# Swapping side chains on a minibinder for a nucleotidyltransferase domain

A proline, set between a leucine and a tyrosine in a loop just past an acidic helix, marked the binding site on the target, a nucleotidyltransferase domain-containing protein from Pseudomonadota. Structures and binding outcomes alike were computer predictions, not measurements.

Target sequence: MDTGLSPQVVEKILTEFRKFPQLETAILYGSRALGTYKAGSDIDLSFLGKDLNQELVWKVSEALDDTLLPYVFDLSLLETIDNPDLKDHITRVGVVFYQREQHGCQPLTTRHEDS

Starting binder, 72 residues: PNSMYEYSADFIREMYNIIYAVKPELAEVFLHLALGEHKDPERRFRVIRRKMHKVSPKLAERFVEMVRERAQ

Predicted starting complex, target first:
């Protein structure tokens, strides 16, 4: 998968995600999941977690924005997305970017379609 | 209408130099964000402001002032 993000950038993002035990899964979608990104493209992520709510998503956004990562993050809570075209897009082209270790199952999933 | 968050080359250069005097690493971050093409320029503004505020609240205030002055 060519997301245009270096391993060092990815690790910095994952480091912030690990601070939030309620964040169970982050799904990358949009241009970086499709391989159509430009250098400055946003990082589009949708989150899953049974104890995750919108306020916690805003706190994750703040934590990322407090870093020196040179990206704009577009974060959402998957269960609250009402736009069916967006939900379909995430389901069809999204790839698991982060999976918390104590999930209890192998990381899903996500993506049957890849490439 | 036109986005008030589009940054001219002169603005980017001027702002880069101000940031560099405070924290060179942030100046490079600003350059990357300012030159990028983003779906939501208002969100880019908020991201830049927050990164600046984390380093120096006064720097963030200066950024907001300069954006308003040049965003006519």
């Amino acid at each position: 998968m060519d997301t245009g993000l270096s391993p060092q950038v990815v690790e910095k993002i994952l480091t912030e995600f690990r601070k939030f035990p309620q964040l169970e899964t982050a799904i990358l979608y949009g241009s970086r999941a499709l391989g159509t990104y430009k250098a400055g493209s946003d990082i589009d992520l949708s989150f899953l977690g049974k104890d995750l709510n919108q306020e916690l998503v805003w706190k994750v956004s703040e934590a990322l924005d407090d870093t020196l990562l040179p990206y704009v993050f577009d974060l959402s809570l998957l269960e609250t997305i009402d736009n069916p075209d967006l939900k379909d897009h995430i389901t069809r082209v999204g790839v698991v970017f982060y999976q918390r270790e104590q999930h209890g199952c192998q990381p899903l999933t996500t993506r049957h379609e890849d490439s | 209408p036109n986005s008030m968050y589009e940054y001219s080359a002169d603005f980017i250069r001027e702002m880069y130099n101000i940031i560099y005097a405070v924290k060179p690493e942030l100046a490079e971050v600003f350059l990357h964000l300012a030159l990028g093409e983003h779906k939501d320029p208002e969100r880019r503004f908020r991201v830049i402001r927050r990164k600046m505020h984390k380093v120096s609240p006064k720097l963030a205030e200066r950024f907001v002032e300069m954006v308003r002055e040049r965003a006519q």

At the start, the binder's helix 2 lay against target L68, P70 and Y71. The following loop reached target K38, D42 and D44, and helix 3 met the target between E62 and D74.

## Candidate 1

With E25R, R50M and K51L, the binder ranked far lower than the start. Binder E25 had touched target L68, R50 had formed a salt bridge with target D66, and K51 had hydrogen-bonded to the target backbone at D65, T67 and L69. Methionine and leucine cannot replace those polar bonds, which may be why no reliable binding arrangement emerged.

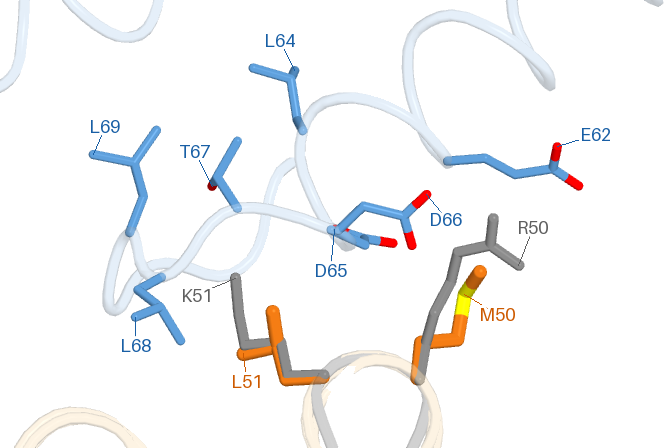
K51L and R50M overlaid on the earlier pose near target D65, D66 and L69, with old side chains gray, new ones orange and target residues blue. These views use one predicted model apiece and draw its polar contacts as dashes; the text counts only contacts that most of the models share.

## Candidate 2

K23S, L35Q, E37N and H53E left the ranking about level, and the start was retained. Binder E37's salt bridge with target K38 disappeared, as did binder R50's hydrogen bond to the backbone of target E62, suggesting that neither was essential.

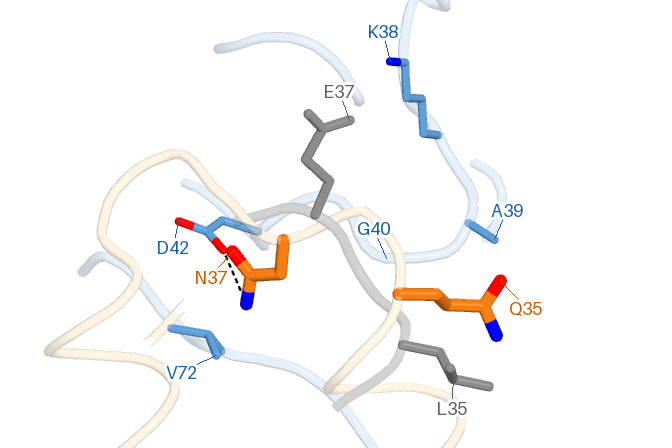
E37N and L35Q with target K38, G40 and D42.

## Candidate 3

The pair G36S and M52L ranked lower than the start. Binder S36 settled against target G40, which glycine had only grazed, and position 52 stayed out of steady contact. Elsewhere, binder V47 left target D65 and R50 lost its bond to target E62. Neither swap could be singled out.

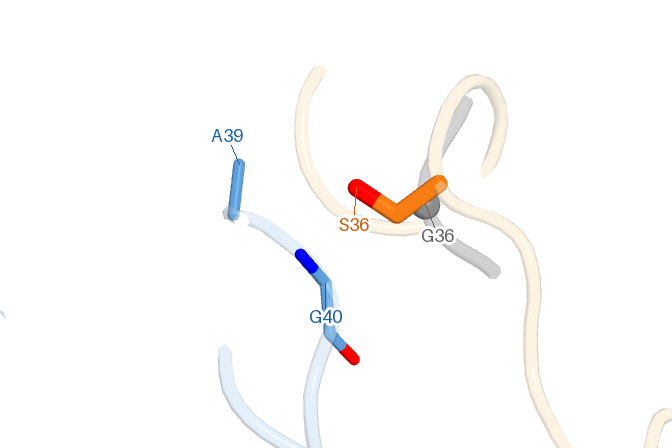
G36S beside target A39 and G40.

## Candidate 4

V29F, K39Y and K51W sent the ranking far lower, and the binder could not be placed with confidence. Its V29 had rested on target L68 and P70, and K39 had paired with target D44. The rings may have crowded the interface, besides removing that salt bridge and K51's backbone-binding amine.

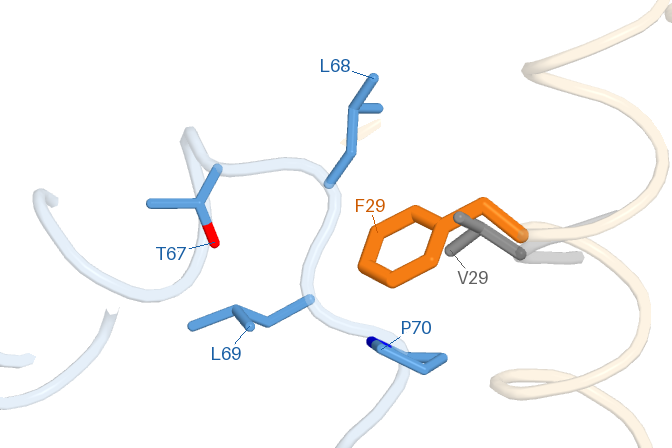
V29F overlaid on the earlier pose near target L68 and P70.

## Candidate 5

Combining R43N and K51N also ranked far lower, leaving the binding mode uncertain. Binder R43 had lain on target V72 and paired with target D74. Short, neutral asparagine probably could neither replace that charge nor reach the target backbone as K51 had.

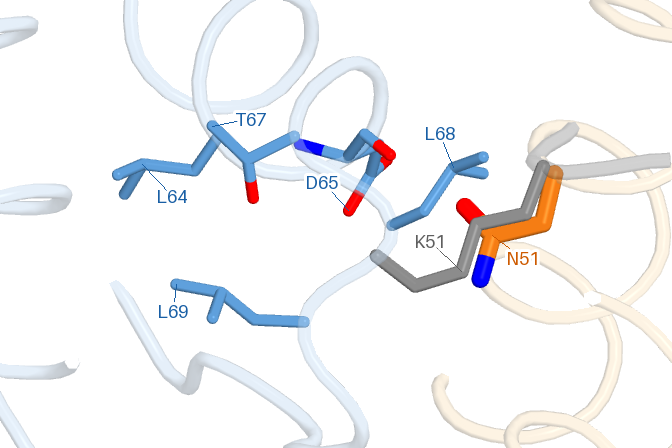
K51N with target D65, T67 and L69.

## Candidate 6

The candidate carrying L35Q and D40N ranked higher and became the best design so far. Neither position touched the target steadily, before or after. Binder R43 gained a hydrogen bond to the backbone of target F73, while R50 lost its bond to target E62. Removing a negative charge near an acidic surface may have helped, though D40N was not tested alone.

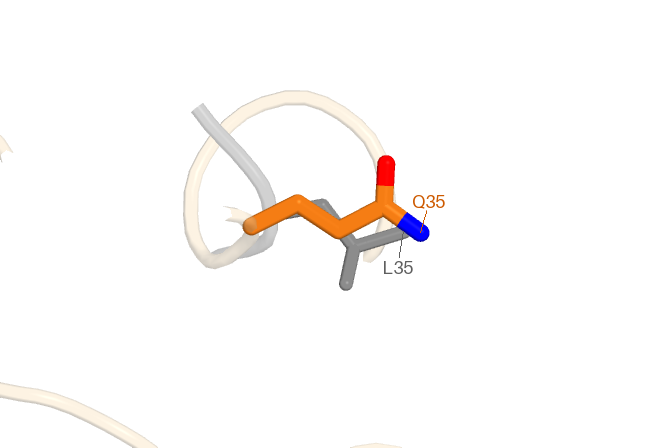
L35Q, with no target residue near enough to draw.

## Candidate 7

R43K, R44Y and K51T ranked far lower than candidate 6, with no dependable pose. Both binder arginines had leaned on target V72, and R43 had bonded to target F73. Lysine preserved the charge at 43, but threonine was probably too short to take over K51's bonds.

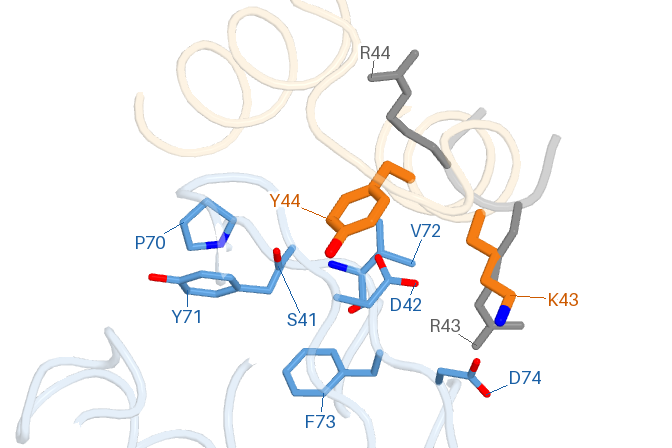
R43K and R44Y overlaid on the earlier pose near target V72, F73 and D74.

## Candidate 8

Together, E25Y, L33A, V47A and R50E ranked far lower. The predicted complex became unreliable even with K51 intact. Binder L33 had covered target P70 and Y71, and V47 had met target D65 and V72. The alanines likely thinned that packing, while glutamate at 50 would have faced the like charge of target D66.

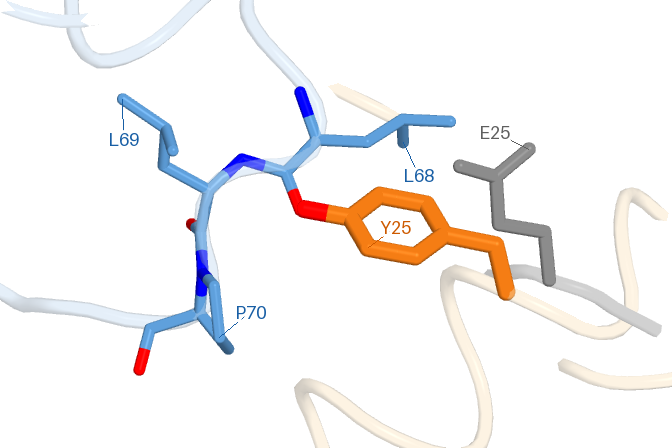
E25Y overlaid on the earlier pose near target L68 and P70.

## Candidate 9

L26A, L33I, R44K and K51Y produced a far lower rank and no trustworthy placement. Binder L26 had only brushed target L68, and the swaps at 33 and 44 kept similar chemistry. Losing K51's bonds to the target backbone was therefore a plausible, though unisolated, cause.

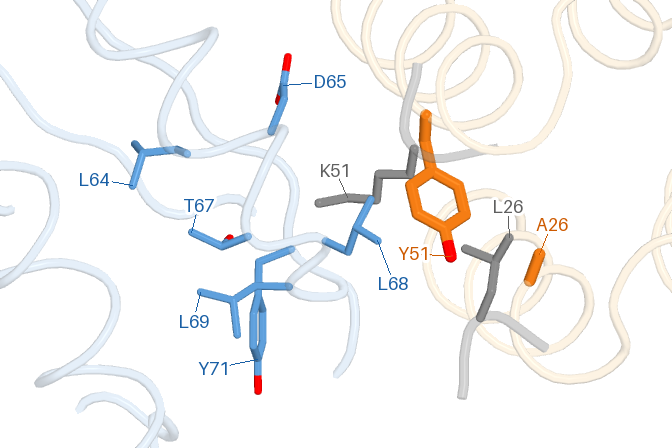
K51Y and L26A with target D65, T67, L68 and L69.

## Candidate 10

With E25R, H32R and L33F, the design ranked lower. Binder R25 still touched target L68, and F33 extended its packing to target V72. However, R32 lacked histidine's hydrogen bond to the backbone of target P70, and binder K39 lost its salt bridge with target D44. The added packing apparently did not compensate.

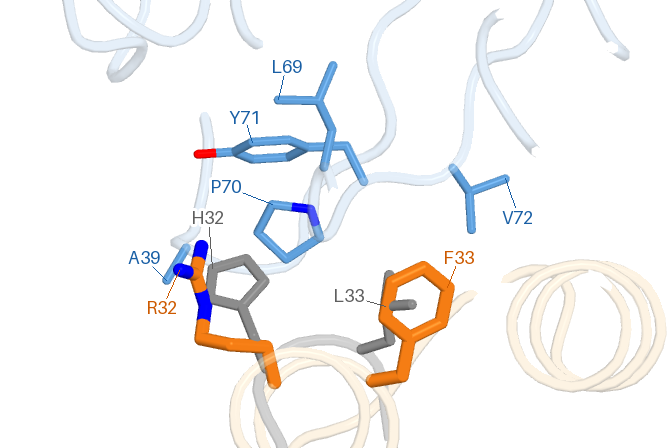
L33F and H32R beside target P70, Y71 and V72.

## Candidate 11

V29L, R50Q and K54L ranked lower as well. Binder L29 kept valine's partners, and L54 spread from target D66 onto T67 and L68. Binder Q50 reduced the salt bridge with target D66 to a hydrogen bond, while E25, R43 and V47 lost packing. These losses may have outweighed R43's new bonds to target S61 and D65.

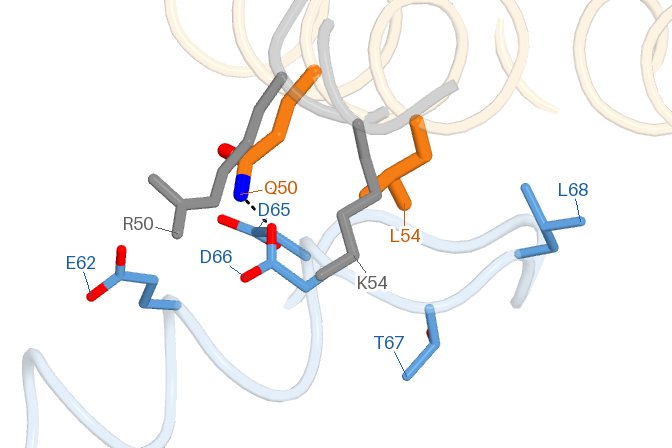
R50Q and K54L near target D65, D66 and L68.

## Candidate 12

H32A, G36S and H38S ranked higher than candidate 6 and were carried forward. Binder A32 still touched target P70, though without the backbone hydrogen bond. Binder S36 met target G40, S38 preserved the hydrogen bond to target D42, and V47 left target V72. Smaller side chains at 32 and 38 may have eased the fit. Since G36S also appeared in candidate 3, its contact did not guarantee a gain.

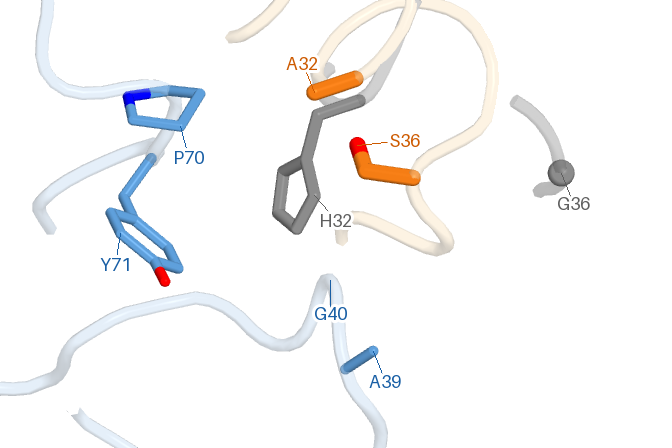
H32A and G36S near target G40 and P70.

## Candidate 13

L26K, A32L and S38N ranked far lower than the new best design so far, and no convincing pose remained. Larger side chains might have disturbed binder A32's fit on target P70 or S38's bond to target D42. Size alone was an incomplete explanation, because both positions had accommodated histidine. L26K also put a charge near target L68.

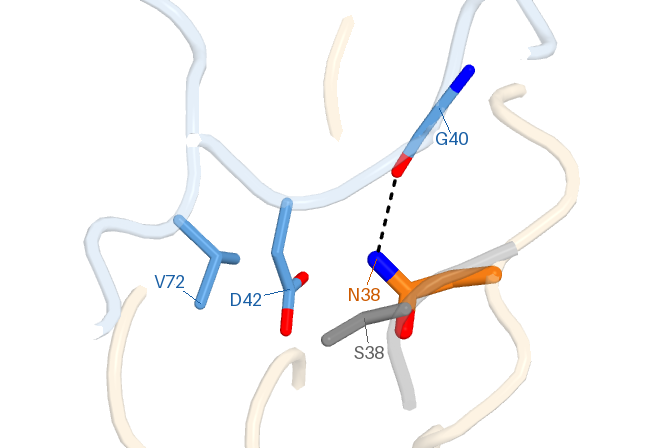
S38N with target G40, D42 and V72.

## Candidate 14

After E25T, R50A and K51R, the rank was far lower and the binder's position uncertain. Alanine removed the charge that had paired with target D66. Arginine kept position 51 positive, but its broad, flat end may not have fitted the target backbone groups that surrounded lysine's compact amine.

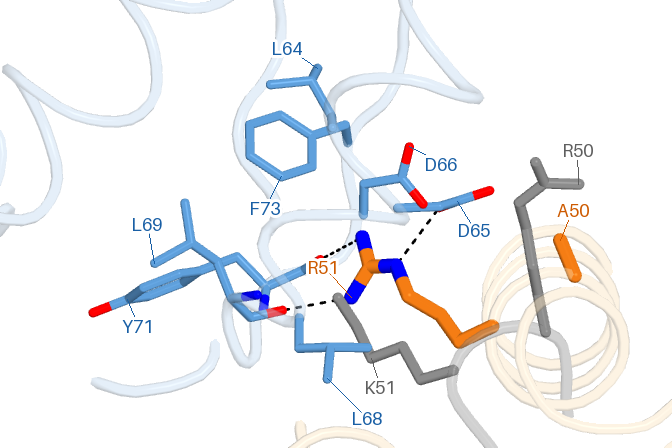
K51R and R50A near target D65, D66 and L69.

## Candidate 15

The R44N and K51E candidate ranked far lower, without a reliable complex. Binder R44 had rested on target V72. Glutamate at 51 could not donate lysine's hydrogen bonds, and the target's backbone carbonyls and nearby acids probably repelled it.

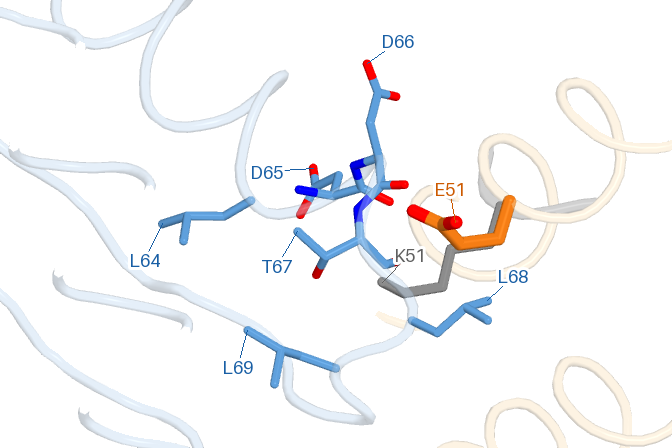
K51E overlaid on the earlier pose near target D65, T67 and L69.

## Candidate 16

V29E and N40W pushed the rank far lower and left the pose unresolved. Binder V29 had sat on target L68 and P70, a nonpolar patch where burying a charge would likely be costly. Binder N40 had only skimmed target D42, but a bulky tryptophan there could also have contributed.

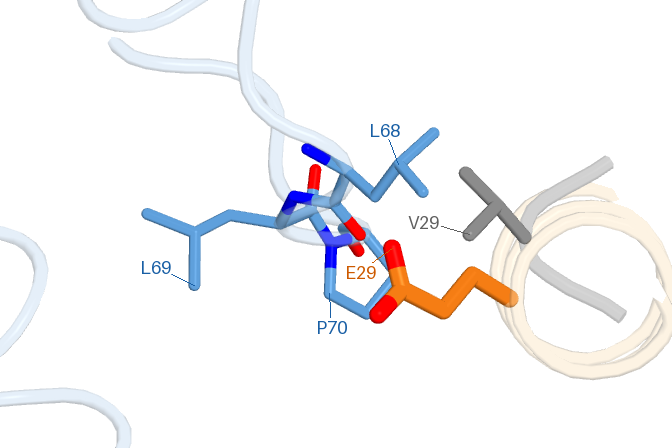
V29E overlaid on the earlier pose beside target L68 and P70.

## Candidate 17

A32S with K54Y ranked far lower. Binder S32 scarcely reached target P70, where alanine had packed, and Y54 still touched target D66. A polar group beside the proline and a lost positive charge beside the aspartate were possible costs, although the contacts changed little for so large a drop.

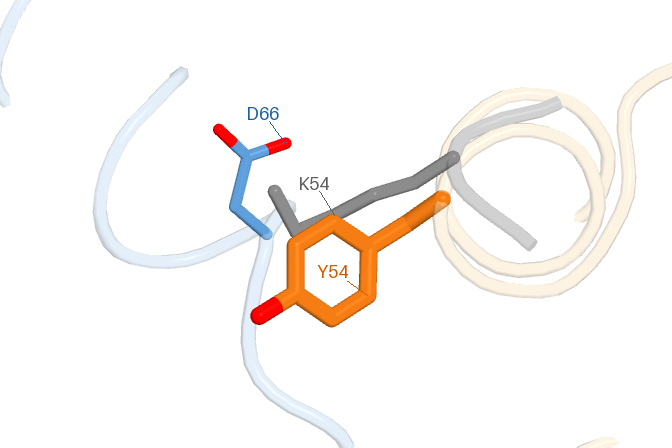
K54Y beside target D66.

## Candidate 18

I18E, E37N, M52L and E61K ranked higher than candidate 12 and were kept. Binder N37 gave up the salt bridge with target K38 and only grazed target G40, while the other positions had no steady target contact. The contacts did not explain the gain, and E37N and M52L had each appeared earlier in candidates that did not improve.

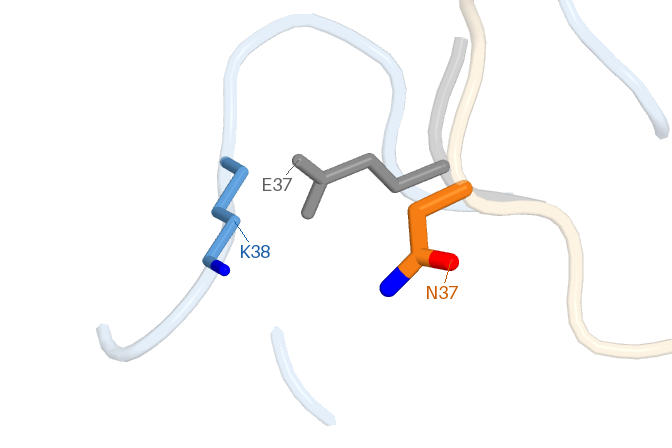
E37N near target K38.

## The final design and what the target favored

Candidate 18 was the best overall, ranking far higher than the start with a confidently predicted interface. It carried I18E, H32A, L35Q, G36S, E37N, H38S, D40N, M52L and E61K.

Final sequence: PNSMYEYSADFIREMYNEIYAVKPELAEVFLALAQSNSKNPERRFRVIRRKLHKVSPKLAKRFVEMVRERAQ

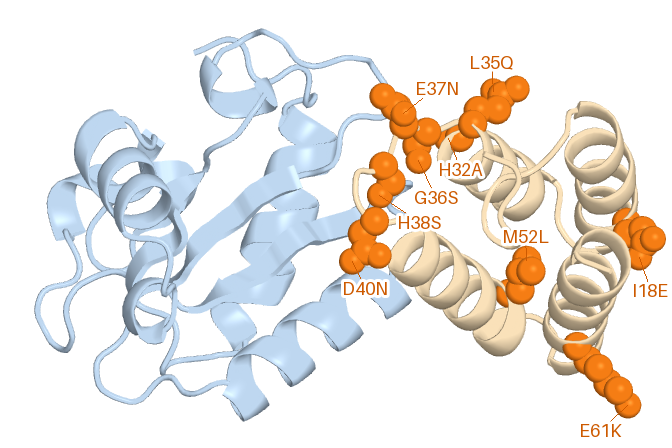
The final complex, with the target pale blue, the binder pale orange and side chains that differ from the start as orange spheres.

The predictions favored long, positive side chains on binder helix 3: K51 bonding to the target backbone at D65, T67 and L69, R50 and K54 against target D66, and R43 reaching target S61, D65 and F73. Binder R44 and V47 added packing on target V72 and D65, respectively. Every candidate that replaced K51 ranked far lower, even with arginine, though all carried other swaps.

On helix 2, they favored the aliphatic V29 and L33 over target L68, P70 and Y71, with E25 and a small A32 alongside. In the binder loop, the preferred combination was S36 on target G40, S38 bonding to target D42, and K39 paired with target D44.

The predictions disfavored combinations that stripped positive charge from helix 3's contact face or put charge or aromatic bulk against the proline patch. Gains came with the central contact residues left intact, through swaps in and near the binder loop or away from the interface.